Researcher: A phenylalanine on a helix of the bacterial ribosomal silencing factor RsfS lies among other aromatic rings, facing a 68-residue minibinder.

The target, RsfS: MTSLEKSHLIREYADDMKALDIETLDIREKTSMADFFVICTGTSDVHVKAICEKVAEKLREHGIKPYRQTERTGDGGGWVLFDYGDVVFHVMQEEKRQFYDLESFWESLPKDPNLSLQESAPTEPVDAS

The starting binder: PSPEVLEAILDFAEFELERYRDRFPGSEEAYRQLRRIVEDYARNMLEKHGYSLEEQDEVAREVLALVQ

Structure prediction before any mutation:
Amino acid sequence: MTSLEKSHLIREYADDMKALDIETLDIREKTSMADFFVICTGTSDVHVKAICEKVAEKLREHGIKPYRQTERTGDGGGWVLFDYGDVVFHVMQEEKRQFYDLESFWESLPKDPNLSLQESAPTEPVDAS
Amino acid sequence: PSPEVLEAILDFAEFELERYRDRFPGSEEAYRQLRRIVEDYARNMLEKHGYSLEEQDEVAREVLALVQ
Repeated sequence: MTSLEKSHLIREYADDMKALDIETLDIREKTSMADFFVICTGTSDVHVKAICEKVAEKLREHGIKPYRQTERTGDGGGWVLFDYGDVVFHVMQEEKRQFYDLESFWESLPKDPNLSLQESAPTEPVDAS
Repeated sequence: PSPEVLEAILDFAEFELERYRDRFPGSEEAYRQLRRIVEDYARNMLEKHGYSLEEQDEVAREVLALVQ
């Protein structure tokens, strides 16, 4: 299963659990450590955990297991993530999501020259004009 | 820097370090990416919250020491 297909499955199951504001960040040209982040919002700690449990259950049925599950708690609500290697799934309450601001960070990060192989246009020294 | 900003920076660094250790232990390229990403996040967060370049440099050194 490709990383893109995996990200689509995660989005589908998160949506089934009524996760809010499901976004996919394409970071293939930003780092070699992952292809996609899928980020969504749960409305409470219970909802965050329910989303995570359902998505993990469904991915396991497809033979997909995480490298690690990490949880952080504190003011502003919970944050749970599943590291599926080429795809990382984040479930956060809104305040924590806005404060960490991962989306703006990854969007603004310059492309890595080693990962963004700029296709050199064939040098066309001959311009017909 | 405020405790909340520092906590977010350190949480991000710990998360990226765990991913590196889980997936690519010993990889020179992945290690270079880890250091770049955690430093850039720290500087970005501090800049957005109005901290000086000197404060950014100090926190960046601390974060990079964590992932060494």

Modeller: Every structure and outcome here is a computed prediction, with no binding measured. Swapped residues are always the binder's, and the partners they contact are the target's.

Researcher: What do Phe15→Arg, Glu29→Arg and Ile37→Val do?

Modeller: Phe15 rests on the target's strand residues Leu81, Val88 and His90, Ile37 meets Phe105 and Trp106, and Glu29 is peripheral. The prediction is essentially unchanged, so the start remains the working design. Arg15 shifts to Trp79, while Val37 keeps both aromatic partners. The contacts don't explain why leaving the strand patch is tolerated.

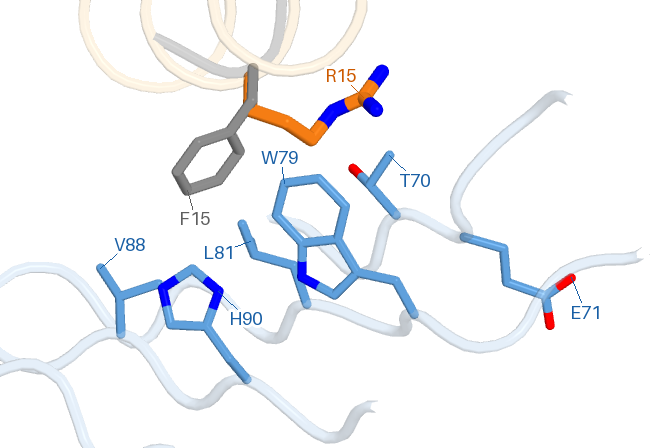
Phe15→Arg, with the old side chain gray, the new one orange, and target residues including Trp79, Leu81 and His90 blue. Each close-up shows one of several predicted models, with close polar atoms joined by dashes; the text goes by what most predictions agree on, which may be fewer bonds.

Researcher: And Asp40→Asn, His49→Phe and Ala65→Pro?

Modeller: On helix 2, Asp40 touches Phe105 and Leu109, and His49 touches Phe99; Ala65 has no stable partner. The predicted effect is positive, and all three swaps are kept. Their partners stay the same, so shedding charge and polarity beside hydrophobic side chains may be what helps.

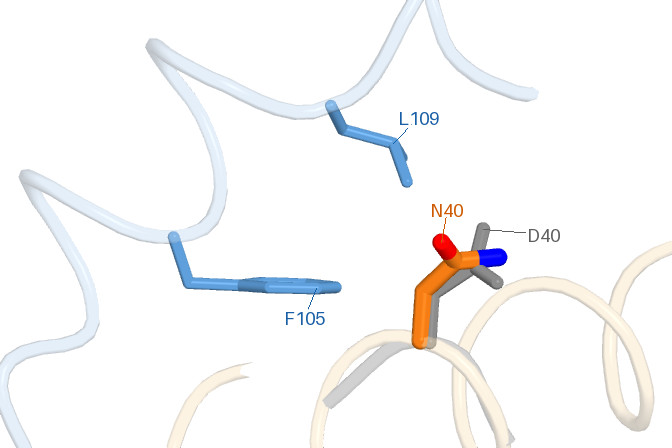
Asp40→Asn beside target Phe105 and Leu109.

Researcher: What about Phe49→His alone?

Modeller: Phe49 lies against Phe99. The reversal comes out behind in the prediction, so phenylalanine stays. Histidine still reaches Phe99, suggesting that the less polar ring suits that neighbour better.

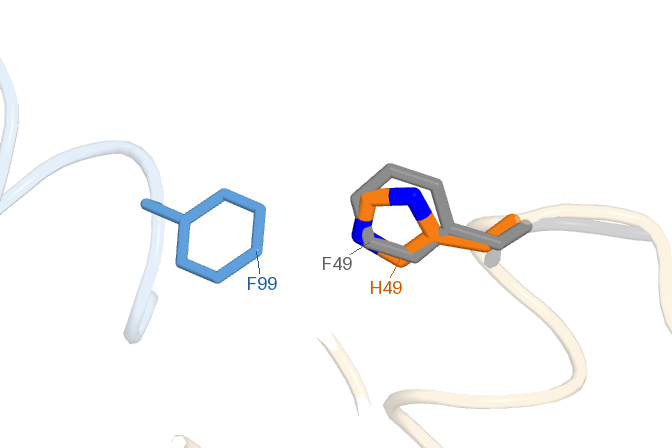
Phe49→His beside target Phe99.

Researcher: Leu10→Gly, Glu18→Leu and Glu58→Arg?

Modeller: Only Glu18, on helix 1, has a steady partner, Arg68. This variant is predicted to bind worse and is dropped. Leu18 still touches Arg68 but cannot complement its charge, and glycine may loosen the helix.

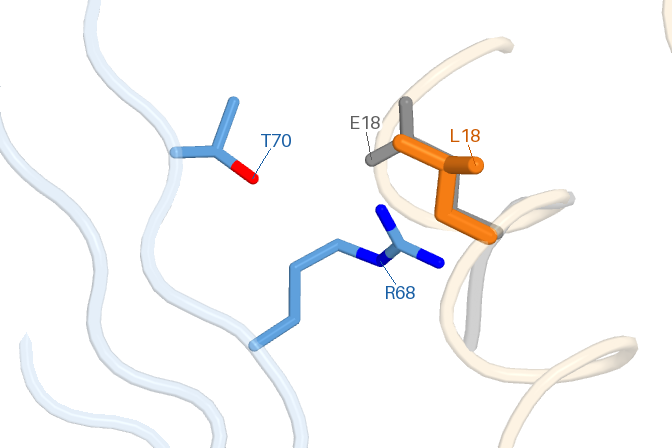
Glu18→Leu near target Arg68 and Thr70.

Researcher: How do Glu16→Thr, Arg36→Glu and Ile37→Tyr fare?

Modeller: Glu16 only grazes the target. Arg36 hydrogen-bonds to the backbone of Lys30 and Pro110, and Ile37 nestles against Thr31, Phe105 and Trp106. The predicted effect is strongly negative. Tyr37 adds hydrogen bonds to Lys30 and Thr31, but Glu36 disengages, a loss that may outweigh them.

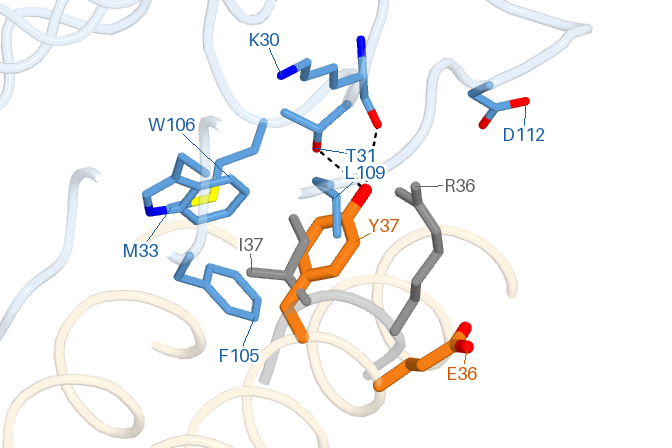
Ile37→Tyr and Arg36→Glu among target Lys30, Thr31, Phe105 and Trp106.

Researcher: Ala8→Phe, Phe15→Val and Arg19→Asn, all on helix 1?

Modeller: Ala8 meets Phe99 and Tyr100, and Phe15 covers its strand patch. Arg19 forms a salt bridge with Asp83 and bonds to the backbone of Met33 and Gly85. The step comes out far behind in the prediction. Phe8 keeps its partners, but Val15 loses Val88 and His90, and Asn19 hardly reaches the target. Both are probably too short.

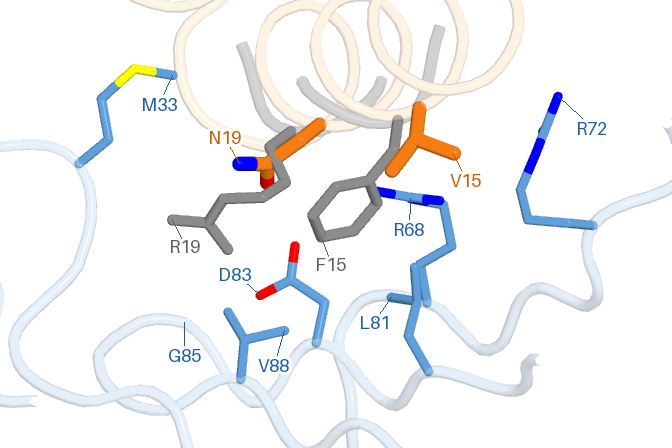
Arg19→Asn and Phe15→Val near target Met33, Leu81, Asp83 and Val88.

Researcher: What follows from Phe12→Val, Asn44→Phe and Phe49→His?

Modeller: Phe12 contacts Leu102 and Phe105, Asn44 touches Phe105, and Phe49 touches Phe99. The result is predicted to bind better and becomes the working design. Val12 makes only faint contact, His49 keeps Phe99, and Phe44 spreads across Asp101, Ser104 and Phe105. Since His49 alone was unfavorable, the gain probably comes from the other swaps, plausibly the new ring's broader packing.

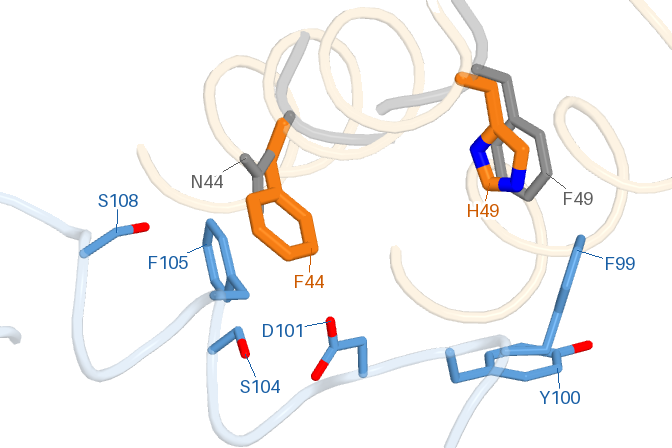
Asn44→Phe and Phe49→His with target Phe99, Asp101, Ser104 and Phe105.

Researcher: Glu16→Leu, Arg23→Met and Gln33→Thr?

Modeller: Glu16 is marginal, Arg23 bonds to the backbone of Met33 and Gly85, and Gln33 bonds to Thr31 and Asp112. Here the predicted effect is negative. Met23 and Thr33 retain some packing but none of those hydrogen bonds, which is the likely cost.

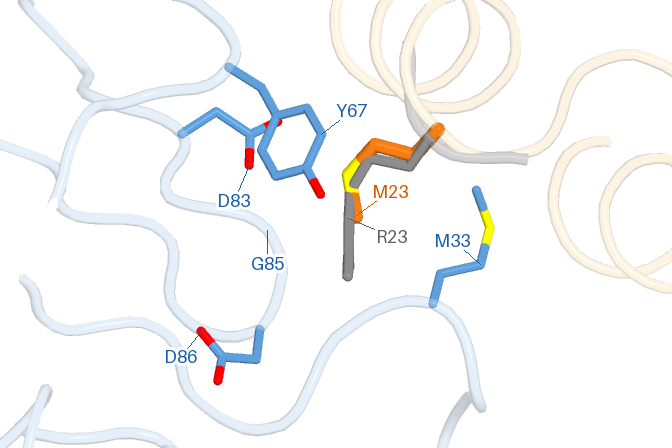
Arg23→Met near target Met33, Tyr67 and Gly85.

Researcher: And Glu28→Pro by itself?

Modeller: Glu28, early in helix 2, has no lasting target contact. The swap comes out ahead in the prediction and is carried forward. Proline has no partner either, so contacts don't explain the gain; it may steady the start of the helix.

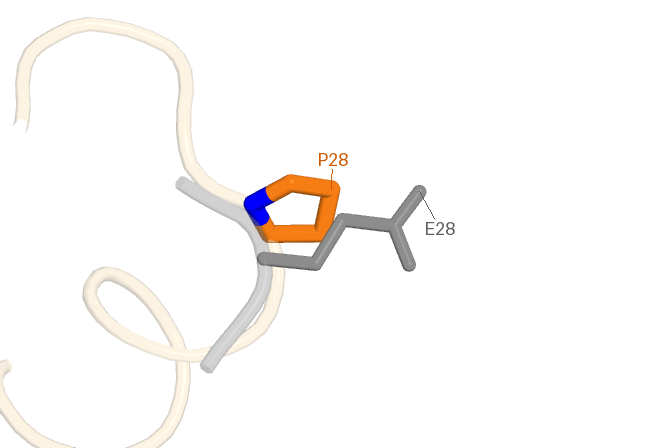
Glu28→Pro, with no target residue close enough to draw.

Researcher: What about Phe15→Glu, Asp22→Asn and Ile37→Val?

Modeller: Phe15 sits on Leu81, Val88 and His90, Asp22 pairs with Arg68, and Ile37 touches Thr31, Phe105 and Trp106. The variant is predicted to bind worse. Glu15 gains salt bridges to Arg68 and Arg72 but leaves Val88 and His90, Asn22 loses the bridge, and Val37 loses Thr31. The new charge pairs apparently don't repay those losses.

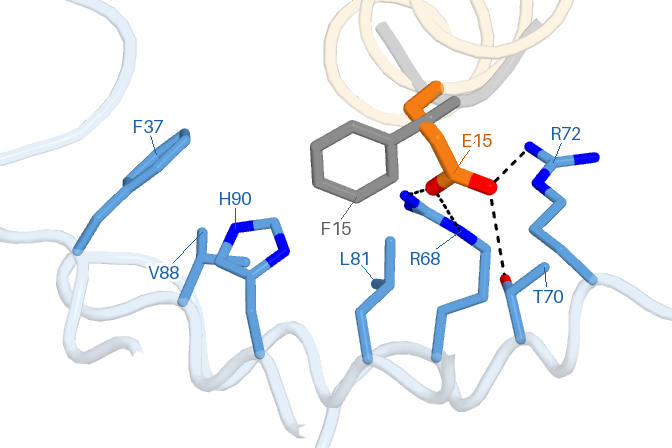
Phe15→Glu among target Arg68, Arg72, Leu81 and Val88.

Researcher: Phe24→Pro, Arg36→Ala and Lys48→Gly?

Modeller: Phe24, in a loop, leans on Met33, Arg36 holds the target backbone, and Lys48 pairs with Asp101 and bonds to Gln98. In the prediction this falls far behind. None of the replacements keeps a steady contact, so the cost may be shared.

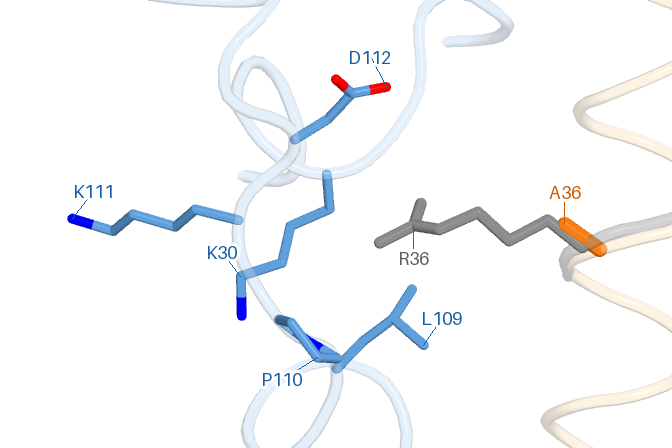
Arg36→Ala near target Lys30, Leu109 and Pro110.

Researcher: How about Glu7→His, Val12→Glu and Phe24→Leu?

Modeller: Glu7 and Val12 just brush the target around Tyr100, while Phe24 touches Met33. The predicted effect is negative. Leu24 loses Met33, and binder Phe15 slips off Val88 and His90. Glu12 also brings a charge near hydrophobic Leu102, probably a poor match.

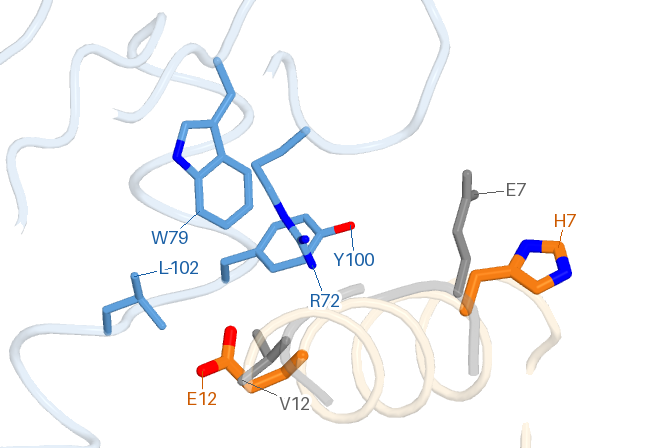
Val12→Glu and Glu7→His near target Arg72, Trp79, Tyr100 and Leu102.

Researcher: Ala30→Ile alone?

Modeller: Ala30, on helix 2, skims Met33. The swap is predicted to bind worse. Ile30 now presses on Met33, but binder Gln33 trades its packing on Thr31 and Met33 for bonds to Ser32. The added bulk seems to displace a well-placed neighbour.

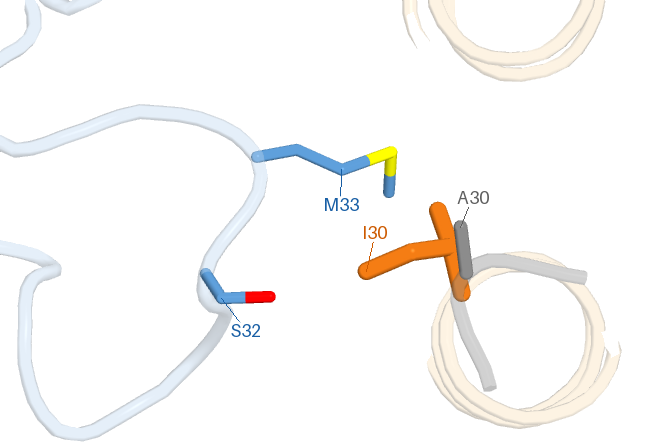
Ala30→Ile beside target Ser32 and Met33.

Researcher: Asp22→Glu, Arg36→Phe and Phe44→His?

Modeller: Asp22 pairs with Arg68, Arg36 bonds to Lys30 and Pro110, and Phe44 covers Asp101, Ser104 and Phe105. This step comes out behind in the prediction. Glu22 preserves the salt bridge and His44 bonds to Asp101, while Phe36 keeps only Leu109. Its missing backbone bonds are a plausible cause.

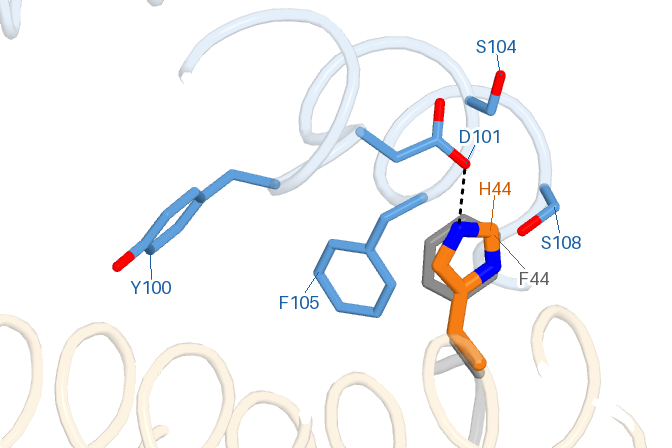
Phe44→His against target Asp101, Ser104 and Phe105.

Researcher: What happens with Asp22→Trp, Arg36→Leu and Tyr41→Thr?

Modeller: Asp22 and Arg36 have those same partners; Tyr41 bonds to the Tyr100 backbone and lies against Leu102 and Phe105. The variant is predicted to bind much worse. Trp22 touches Arg68 without a salt bridge, Leu36 disengages, and Thr41 scarcely reaches Phe105. Losing several polar anchors together probably accounts for it.

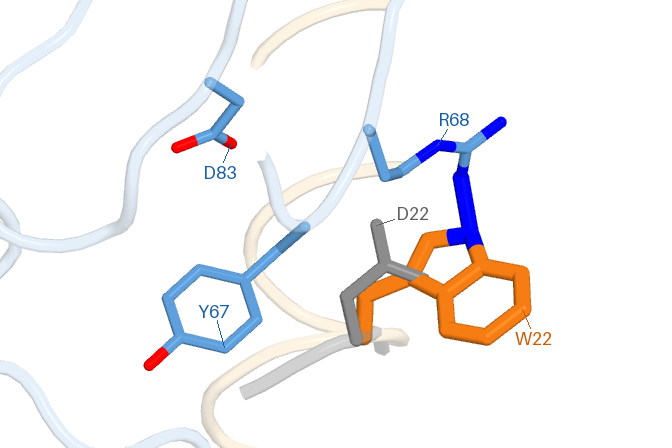
Asp22→Trp near target Tyr67, Arg68 and Asp83.

Researcher: Glu18→Arg, Arg23→Pro and Ile37→Leu?

Modeller: Glu18 engages Arg68, Thr70 and Arg72, Arg23 bonds to the target backbone, and Ile37 spans Thr31, Phe105 and Trp106. The predicted effect is sharply negative. Arg18 faces the like charge of Arg68, Pro23 loses contact, and Leu37 retains only Trp106. Repulsion, lost bonds and a distorted helix end could all contribute.

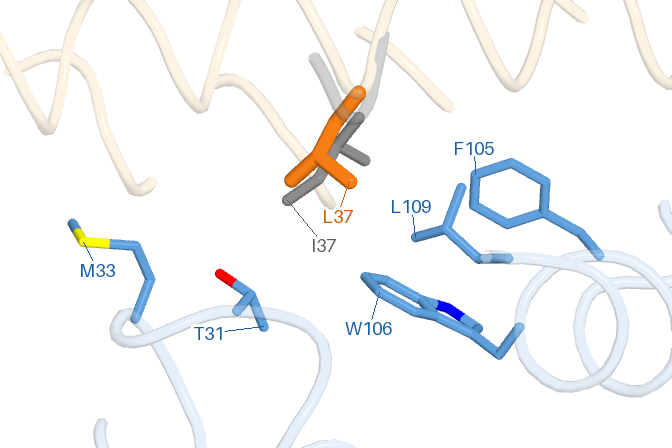
Ile37→Leu among target Thr31, Phe105 and Trp106.

Researcher: And Arg19→Glu, Gln33→Glu and Met45→Ile?

Modeller: Arg19 pairs with Asp83, Gln33 bonds to Thr31 and Asp112, and Met45 rests on Phe99. These come out far behind in the prediction. Glu19 loses the backbone bonds and sets an acid beside Asp83, probably repelling it. Glu33 gives up Asp112, and Ile45 only grazes Phe99.

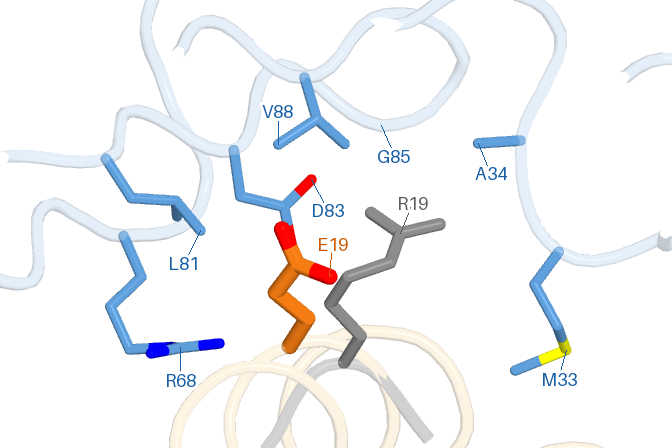
Arg19→Glu near target Met33, Arg68, Asp83 and Gly85.

Researcher: Val12→Phe, Asn40→Asp and Phe44→Asn, restoring the starting residues?

Modeller: Val12 is barely in contact, Asn40 meets Phe105 and Leu109, and Phe44 spans Asp101, Ser104 and Phe105. The combination is predicted to bind far worse. Phe12 regains its hydrophobic contacts and Asp40 keeps the same partners, but Asn44 touches only Phe105. This suggests that a neutral side chain at 40 and a ring at 44 together matter more than bulk at 12.

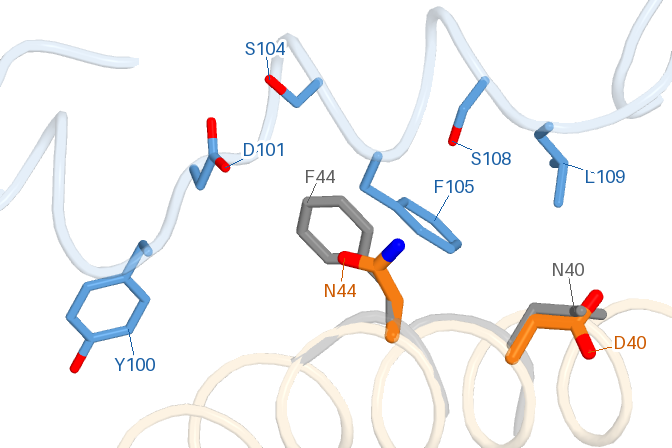
Phe44→Asn and Asn40→Asp beside target Asp101, Ser104, Phe105 and Leu109.

Researcher: What about Asp11→Leu, Gln33→Thr and Ile37→Tyr?

Modeller: Asp11 hydrogen-bonds to Tyr100, Gln33 to Thr31 and Asp112, and Ile37 sits against Thr31, Phe105 and Trp106. The predicted effect is heavily negative. Leu11 gains packing on Arg72 and Trp79, but those hydrogen bonds vanish, Tyr37 leaves Thr31, and binder Arg36 releases Lys30. Extra nonpolar contact seems a poor substitute for them.

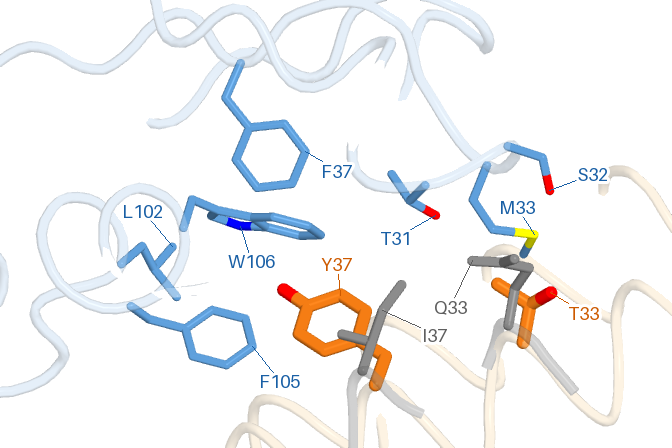
Gln33→Thr and Ile37→Tyr among target Thr31, Met33, Phe105 and Trp106.

Researcher: Which design is best overall?

Modeller: The working design carrying Phe12→Val, Glu28→Pro, Asp40→Asn, Asn44→Phe and Ala65→Pro. It comes out far ahead of the start in the prediction, with a confidently modelled interface.

Its sequence: PSPEVLEAILDVAEFELERYRDRFPGSPEAYRQLRRIVENYARFMLEKHGYSLEEQDEVAREVLPLVQ

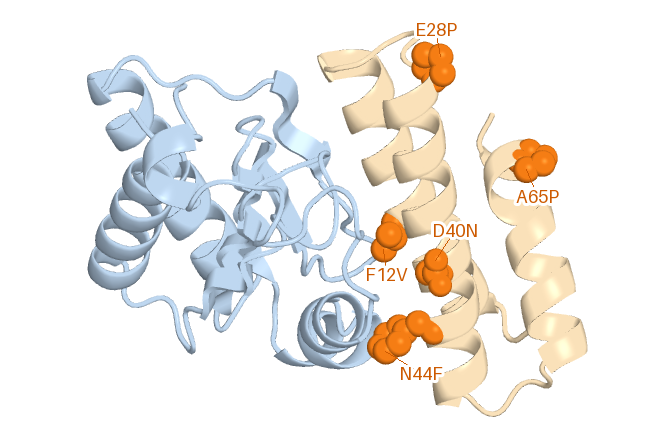
The final complex, with the target pale blue, the binder pale orange and side chains changed from the start as orange spheres.

Researcher: So what does this target want from a binder?

Modeller: On binder helix 1, the predictions favor Arg19 facing target Asp83, Arg23 reaching the target backbone, and acids at 18 and 22 facing the target's arginines. Phenylalanine at 15 suits the strand patch, though arginine was tolerated in one combination.

On helix 2, they favor hydrogen bonds from Gln33 and Arg36, with Ile37, Asn40, Tyr41 and Phe44 surrounding target Phe105. Most of this is inferred from grouped swaps. Single swaps support proline at 28, alanine over isoleucine at 30, and phenylalanine at 49, although the best design has histidine there.

They disfavor an acid at 19, a base at 18, crowding near target Met33, and trading hydrogen-bonding side chains for nonpolar ones.